Editing a minibinder against a T9SS type A sorting domain

The target is a T9SS type A sorting domain-containing protein from Ignavibacteria, possibly a single domain of it: MEAEITVAGVPEGFTLGENYPNPFGGGVSGDGTGGISGDNTGTKIPFTVNETSPVKLTVYSSAGALVATLFEGTAEGGREYTITFNPREESSGVYFYRLETDKHSRTRKMLYLK

The starting binder is a 74-residue minibinder: SRRERYTLAELRRVFDRYRERVARRYGPDSLEMQEARGLEYMFFFDGRGRSDEDYEELASEPEAEEAFAEVLAQ

Predicted complex (target, then binder):
């Protein structure tokens, strides 16, 4: 586990985890000989906030187009959230998910292989 | 350190060098280029994208780390 020292005035106030699986999508499973993700092609995005606060979790394409808003509302402090993203008509490619609070934001990338 | 303030010109050079390195190593139509362009977009997304977290995410890419080192060594 890697810990960072947070100075006053710059703490994130939340965690945004790596999505799993990654890569994700139908193209990740085996090629017809018994794929592992045959009934689930999405990915899960974990996050927490330190204190109850409004948050927004959004997915963007590599060209910056809004793909989905996965969560928008008040998140309870200390509670683990696991939000599912299931692309419907998106192309294979790199996507970005971004968690925003009123003070901070964090962006991570994920790879979709439909 | 890379956390110190960068001018806009320096940041532009970082992203130019990052994309150049990615294009040479992986090609201009690679997934790595999609990553590089997307990271650039998200870095400047709402006009404030220079948080410590944004720099850390960018610097986790080897070609971007090399670009930062190159530009700051100037």
């Amino acid at each position: 586990m890697e810990a960072e020292i947070t100075v006053a005035g710059v703490p994130e106030g939340f965690t945004l985890g790596e999505n799993y699986p990654n890569p994700f999508g139908g193209g990740v499973s085996g090629d017809g000989t018994g794929g592992i993700s045959g009934d689930n092609t999405g990915t899960k995005i974990p996050f927490t906030v330190n204190e109850t606060s409004p948050v927004k979790l959004t997915v963007y394409s590599s060209a910056g187009a809004l793909v989905a808003t996965l969560f928008e509302g008040t998140a309870e402090g200390g509670r683990e959230y696991t939000i599912t993203f299931n692309p419907r008509e998106e192309s294979s490619g790199v996507y970005f998910y971004r968690l925003e609070t009123d003070k901070h934001s964090r962006t991570r990338k994920m790879l979709y292989l439909k | 350190s890379r956390r110190e303030r960068y001018t806009l010109a320096e940041l532009r050079r970082v992203f130019d060098r990052y994309r150049e390195r990615v294009a040479r190593r992986y090609g201009p139509d690679s997934l790595e280029m999609q990553e590089a362009r997307g990271l650039e977009y998200m870095f400047f997304f709402d006009g404030r994208g220079r948080s410590d977290e944004d720099y850390e995410e960018l610097a986790s890419e080897p070609e971007a780390e090399e670009a930062f080192a190159e530009v700051l060594a100037q």

The site lies mainly on the target's strands, where Tyr60, Val94, Phe96 and Leu111 offer nonpolar surface beside the positively charged Arg98, Arg106 and Lys109. The binder lays its second helix across the nonpolar part, while its third helix and neighboring loops bring acidic side chains toward the charges. All structures and binding effects here are computational predictions, not experimental measurements. Each design is made from, and compared with, the best one so far, called the template.

1. The first design changes arginine 48 to aspartate. In the template, this binder loop residue lies near a like charge, the target's Arg98. With the edit, predicted binding comes out about equal to the template's. Asp48 finds no lasting partner, and the binder repositions, its Ser51 forming a hydrogen bond to the backbone of target Ser105. Removing the apparent repulsion brings no net gain, perhaps because a long, flexible arginine can already turn away. The template is unchanged.

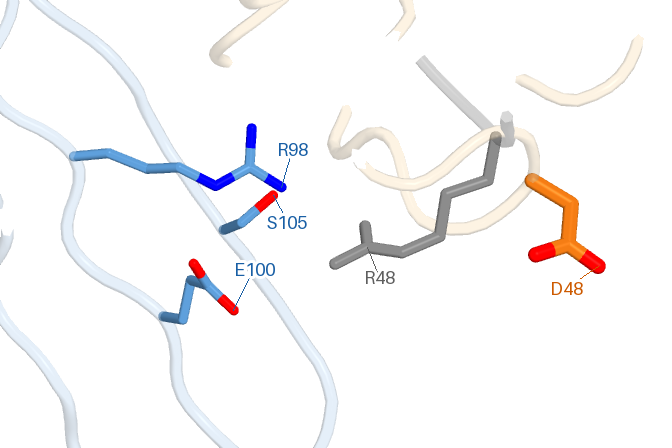
Arginine 48 to aspartate near target Arg98, Glu100 and Ser105, with the old side chain in gray, the new one in orange and target residues in blue. Each close-up shows one of several predicted models, with close polar atoms joined by dashes; some don't hold up in repeat predictions, and the text doesn't count them.

2. In the binder's second helix, leucine 31 is changed to tyrosine. The leucine rests against target Leu111. Our model suggests that the edit enhances recognition of the target. Tyr31 keeps that contact and also reaches target Gly93 and Leu113. The broad ring probably covers nonpolar surface that leucine leaves exposed, and glycine, having no side chain, lets it come close. This design becomes the template.

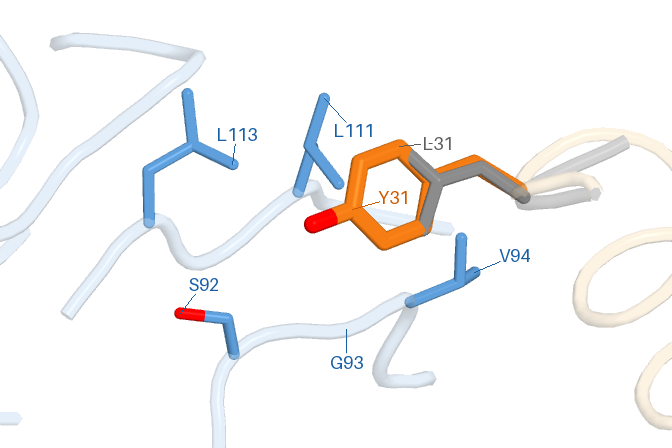
Leucine 31 to tyrosine, with target Gly93, Leu111 and Leu113.

3. Here glutamate 53 to lysine is examined, in the third helix. The glutamate forms a salt bridge with target Arg106 but also lies against the like-charged target Glu12. Predicted binding is greatly diminished by the edit. The model cannot place this binder with confidence, so its contacts are unknown. A plausible reading is that a positive charge beside Arg106 costs more than any attraction to Glu12 repays. Glu53 stays.

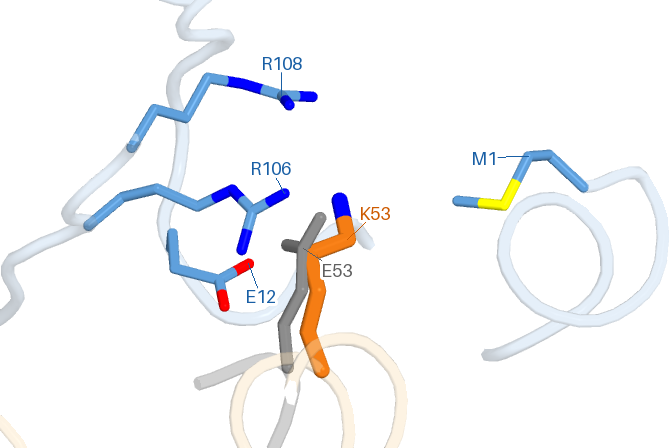
Glutamate 53 to lysine, with target Glu12, Arg106 and Arg108.

4. This design changes glutamine 34 to phenylalanine in the second helix. The glutamine lies against target Val94 and hydrogen-bonds to its backbone. With phenylalanine, predicted binding comes out far weaker than for the template, and no reliable arrangement of the complex emerges. The ring cannot replace the amide's hydrogen bond and may be too bulky for the space. The edit is dropped.

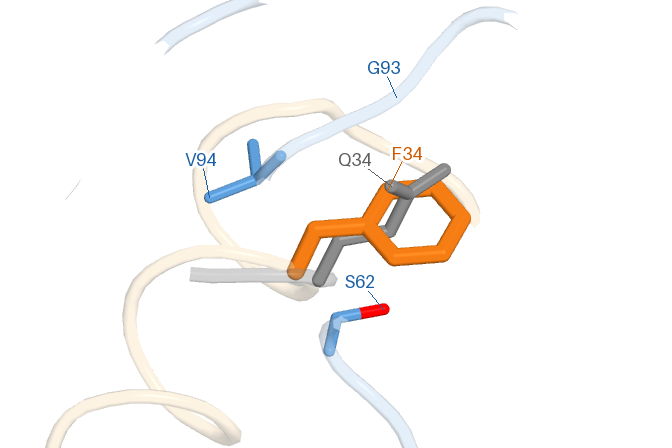
Glutamine 34 to phenylalanine, overlaid on the template's pose, with target Ser62, Gly93 and Val94.

5. Next, glutamate 53 is changed to glutamine, again replacing the residue that sits by target Glu12 and pairs with target Arg106. Our model suggests that this has little effect on recognition. The binder settles differently: Gln53 hydrogen-bonds to Arg106 through both side chain and backbone, and binder Phe45 meets target Arg98. Losing the salt bridge may be offset by these bonds and by relief from Glu12. A negative charge thus seems optional here, although lysine is poorly tolerated. The template keeps glutamate.

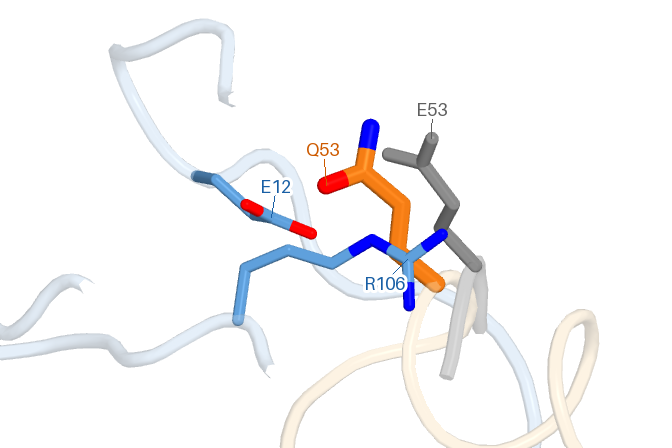
Glutamate 53 to glutamine by target Glu12 and Arg106, with the old binder superimposed on the new pose.

6. Here the edit is methionine 42 to phenylalanine, in the second helix. The methionine sits among target Tyr60, Phe96, Arg98 and Thr107. Computed binding is enhanced by the change. Phe42 lies against Tyr60, Phe96 and Thr107, while binder Phe45 gains contact with Arg98. A rigid ring likely suits this aromatic patch better than a flexible chain, which loses freedom on binding. The template now carries Tyr31 and Phe42.

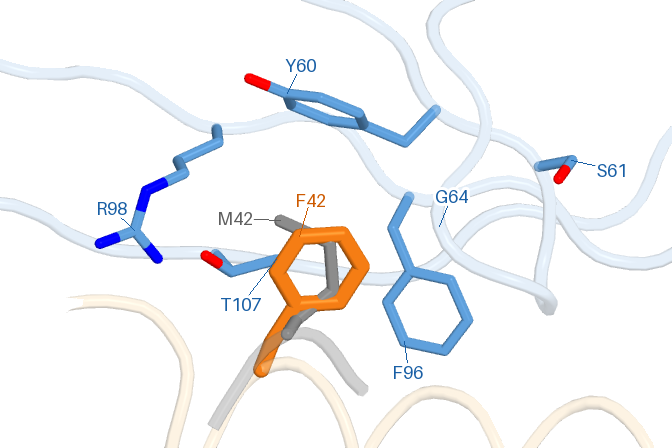
Methionine 42 to phenylalanine, among target Tyr60, Phe96, Arg98 and Thr107.

7. Two edits are made together in the second helix, leucine 39 to serine and tyrosine 41 to histidine. The leucine contacts target Phe96, and the tyrosine target Gly64. With both, predicted binding comes out about level with the template. Ser39 only grazes Phe96 and Lys109, and His41 only grazes Gly64. Elsewhere, binder Ser51 meets target Glu12 and binder Asp54 forms a salt bridge with target Arg106. Either the old contacts matter little or the new ones compensate. Neither edit is kept.

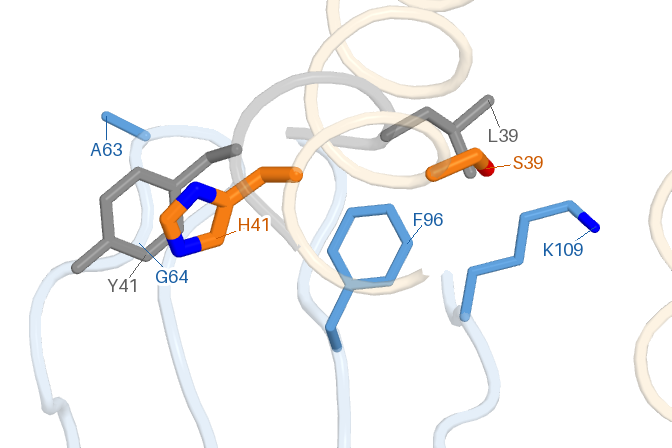
Leucine 39 to serine and tyrosine 41 to histidine, with target Gly64, Phe96 and Lys109.

8. In the third helix, glutamate 57 is changed to glycine. The glutamate forms a salt bridge with target Arg106. Our model suggests that the edit hinders recognition. Gly57 has no stable contact, and the binder moves, with its residues 4 to 6 meeting target Glu4, Ile5 and Val7. These additions evidently fall short. The likely costs are the loss of a polar contact and glycine's tendency to loosen a helix. The template stands.

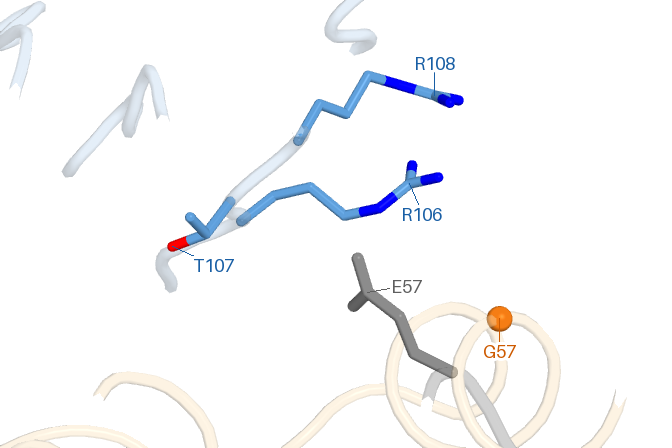
Glutamate 57 to glycine, with target Arg106, Thr107 and Arg108.

9. Here phenylalanine 42 to tyrosine is examined. The template's ring contacts target Tyr60, Phe96 and Thr107. Predicted binding is sharply diminished. Tyr42 keeps those neighbors and even adds a hydrogen bond to the backbone of target Ser61, so the contacts alone do not explain the loss. The hydroxyl may crowd the patch, or give up more in leaving water than the bond returns. Phe42 is retained.

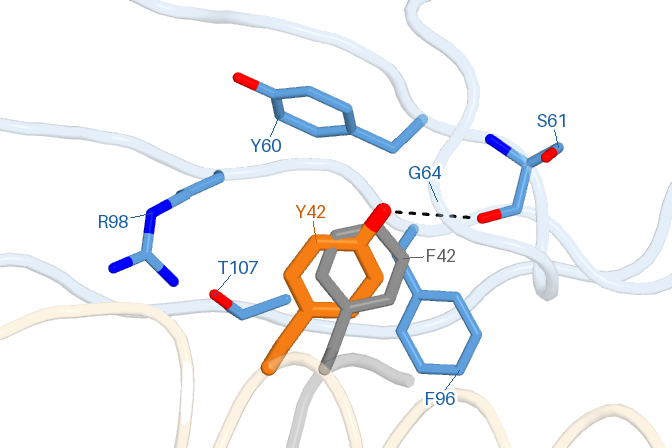
Phenylalanine 42 to tyrosine, with target Tyr60, Ser61, Phe96 and Thr107.

10. This design changes phenylalanine 45 to aspartate, in the loop after the second helix. The ring lies against target Arg98. With aspartate, computed binding comes out weaker than for the template. Despite its opposite charge, Asp45 makes no persistent contact, and the binder moves, its residues 4 to 6 again meeting the start of the target chain. Arg98 probably gains more from a broad ring than from a short acid that fails to pair with it. The edit is discarded.

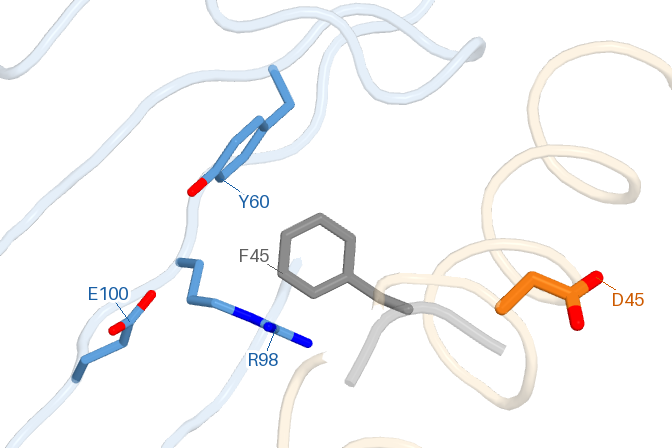
Phenylalanine 45 to aspartate, with target Tyr60, Arg98 and Glu100.

11. The edits here are glutamate 35 to serine and glutamate 57 to glutamine. Binder Glu35, in the second helix, contacts target Val94 and Lys109, while Glu57 pairs with target Arg106. Our model suggests that together they enhance recognition. Ser35 hydrogen-bonds to Lys109, and Gln57 to the backbone of target Thr107. Well-placed neutral groups may be cheaper to draw out of water than charged ones, but neither edit is tested alone, so the credit cannot be divided. Both enter the template.

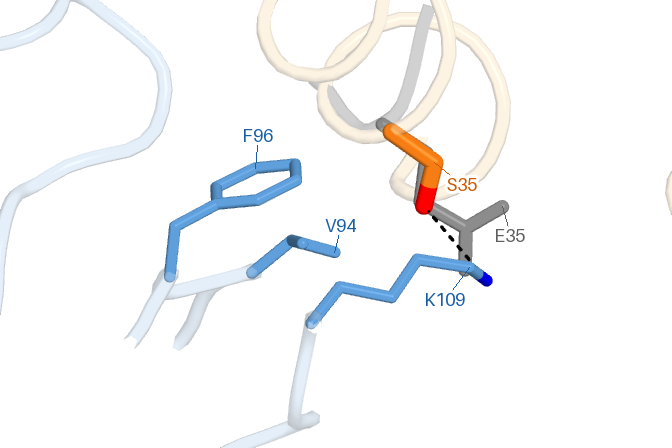
Glutamate 35 to serine, with target Val94, Phe96 and Lys109.

12. Glutamine 34 to phenylalanine is now examined in the updated template. The glutamine touches target Ser62 and Val94 and still bonds to the Val94 backbone. Predicted binding is severely diminished, and again the model finds no trustworthy placement. Seeing this in two backgrounds supports the idea that the position needs its hydrogen bond, a slimmer side chain, or both. Gln34 stays.

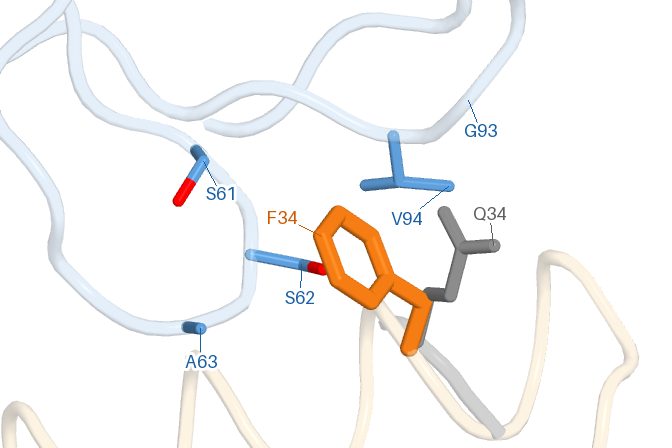
Glutamine 34 to phenylalanine, overlaid on the template's pose, with target Ser62, Ala63 and Val94.

13. This design combines tyrosine 31 to leucine with glutamine 57 to alanine. The tyrosine covers target Ser92, Gly93, Leu111 and Leu113, and the glutamine bonds to the backbone of target Thr107. With the pair, predicted binding comes out weaker than for the template. Leu31 touches Gly93, Val94 and Leu111 but misses Ser92 and Leu113, and Ala57 loses hold of the target. The binder shifts, gaining a backbone hydrogen bond between its Gly38 and target Ser62. The decline fits the earlier preference for Tyr31, though either edit could contribute. Neither is adopted.

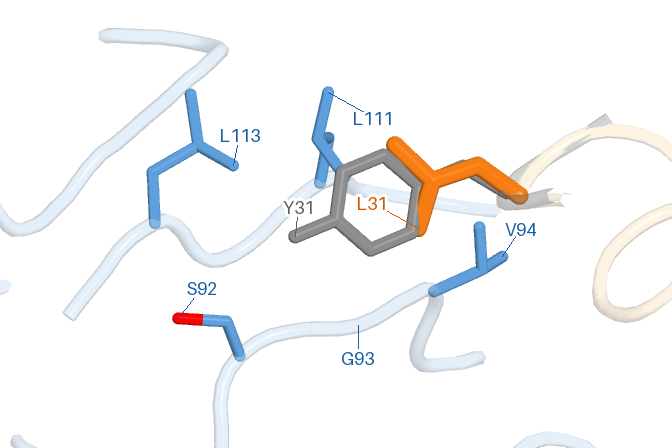
Tyrosine 31 to leucine, with target Ser92, Gly93, Val94, Leu111 and Leu113.

14. Phenylalanine 42 to tyrosine is paired with phenylalanine 45 to isoleucine. In this template, Phe42 contacts target Tyr60, Gly64, Phe96, Arg98 and Thr107, and Phe45 lies against Arg98. Our model suggests that the edits strongly hinder recognition. Tyr42 keeps Tyr60, Phe96 and Thr107, Ile45 makes no regular contact, and binder Asp46 gains a hydrogen bond to target Ser105. Tyr42 alone causes a large predicted loss in design 9, so it may be enough here, leaving the effect of isoleucine uncertain. Both phenylalanines are kept.

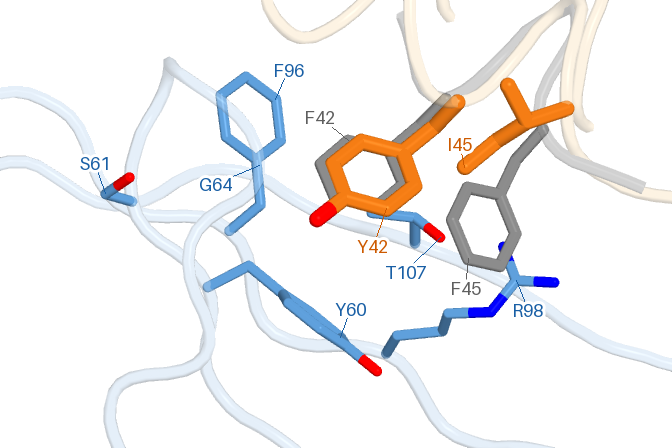
Phenylalanine 42 to tyrosine and phenylalanine 45 to isoleucine, with target Tyr60, Phe96, Arg98 and Thr107.

15. Here glutamate 61 to asparagine is examined, in the loop after the third helix. The glutamate forms a salt bridge with target Lys109. Computed binding is greatly diminished. Asn61 only brushes the lysine, and binder Phe45 loses its contact with target Arg98. Being shorter and neutral, asparagine probably cannot sustain a link that helps seat the binder. The template keeps Glu61.

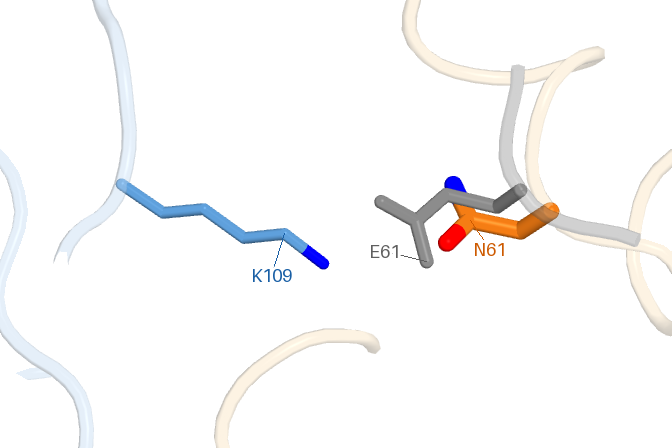
Glutamate 61 to asparagine, beside target Lys109.

16. Near the binder's amino terminus, arginine 5 is changed to serine. The arginine has no consistent contact with the target. With serine, predicted binding comes out much the same as for the template. Ser5 hydrogen-bonds to target Glu4, and binder Tyr6 and Leu11 engage target Ile5, while binder Phe42 loses touch with target Arg98. These peripheral gains may be worth little, or be cancelled by the central loss. The edit is not carried forward.

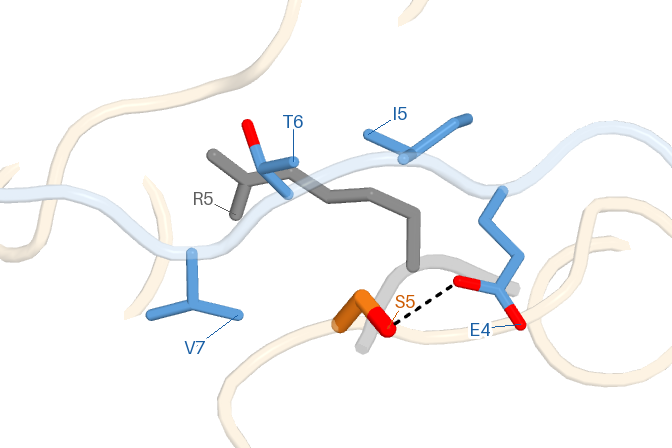
Arginine 5 to serine, with target Glu4, Ile5, Thr6 and Val7.

17. In the same binder loop, glutamate 4 is changed to alanine. The glutamate makes only glancing contact with target Val7. Our model suggests that the edit leaves recognition essentially unaffected. Ala4 stays clear of the target, and so faint a contact probably had little to contribute. The template is unchanged.

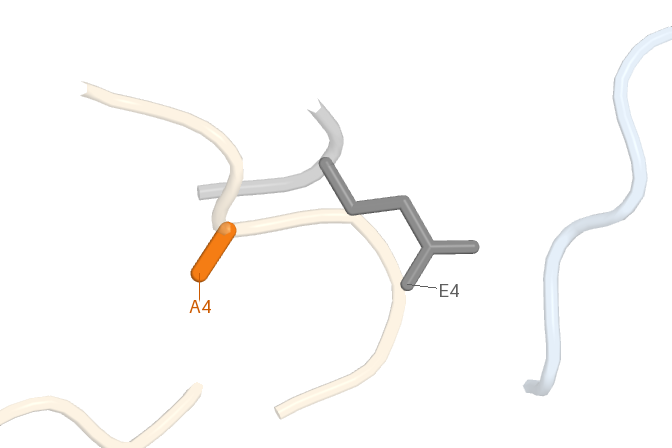
Glutamate 4 to alanine, with the old binder superimposed on the new pose and no target residue near enough to draw.

18. Here arginine 5 to methionine is examined, where the template's side chain has no settled partner on the target. Predicted binding is largely unaffected. Met5 finds no partner either. Charged, small polar and nonpolar residues all fare similarly, which suggests that this position matters little to the interface. Arg5 stays.

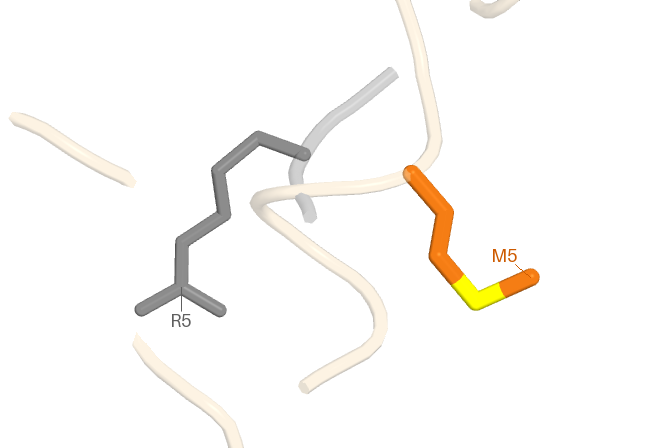
Arginine 5 to methionine, with the old binder superimposed on the new pose and no target residue within drawing range.

The best design overall is design 11, which carries Tyr31, Ser35, Phe42 and Gln57. It is predicted to bind far better than the starting binder, with a confidently modelled interface. Its sequence is: SRRERYTLAELRRVFDRYRERVARRYGPDSYEMQSARGLEYFFFFDGRGRSDEDYEQLASEPEAEEAFAEVLAQ

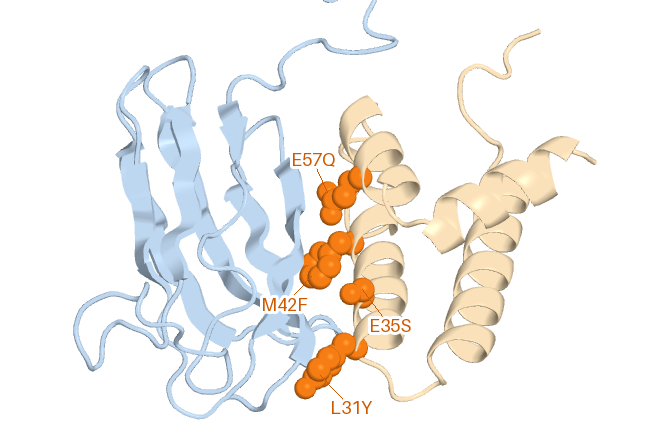
The final complex, with the target in pale blue, the binder in pale orange and the side chains that differ from the start as orange spheres.

For this target, the predictions favor aromatic rings on the nonpolar surface: tyrosine at binder position 31 over target Gly93, Leu111 and Leu113, and phenylalanine at 42 against target Tyr60 and Phe96. Phenylalanine also suits position 45, beside target Arg98. Around these rings, they favor polar groups that reach a definite partner, with binder Gln34 bonding to the backbone of target Val94 and binder Glu61 pairing with target Lys109. Binder Ser35, also at Lys109, and Gln57, at the Thr107 backbone, are favored as a pair. Position 53 accepts glutamate or glutamine next to target Arg106.

The predictions argue against phenylalanine at binder position 34, tyrosine at 42, aspartate at 45, lysine at 53, glycine at 57 and asparagine at 61. The edits tried at 4, 5 and 48, and jointly at 39 and 41, make little computed difference, and extra contacts with the target's amino-terminal segment bring no net predicted gain.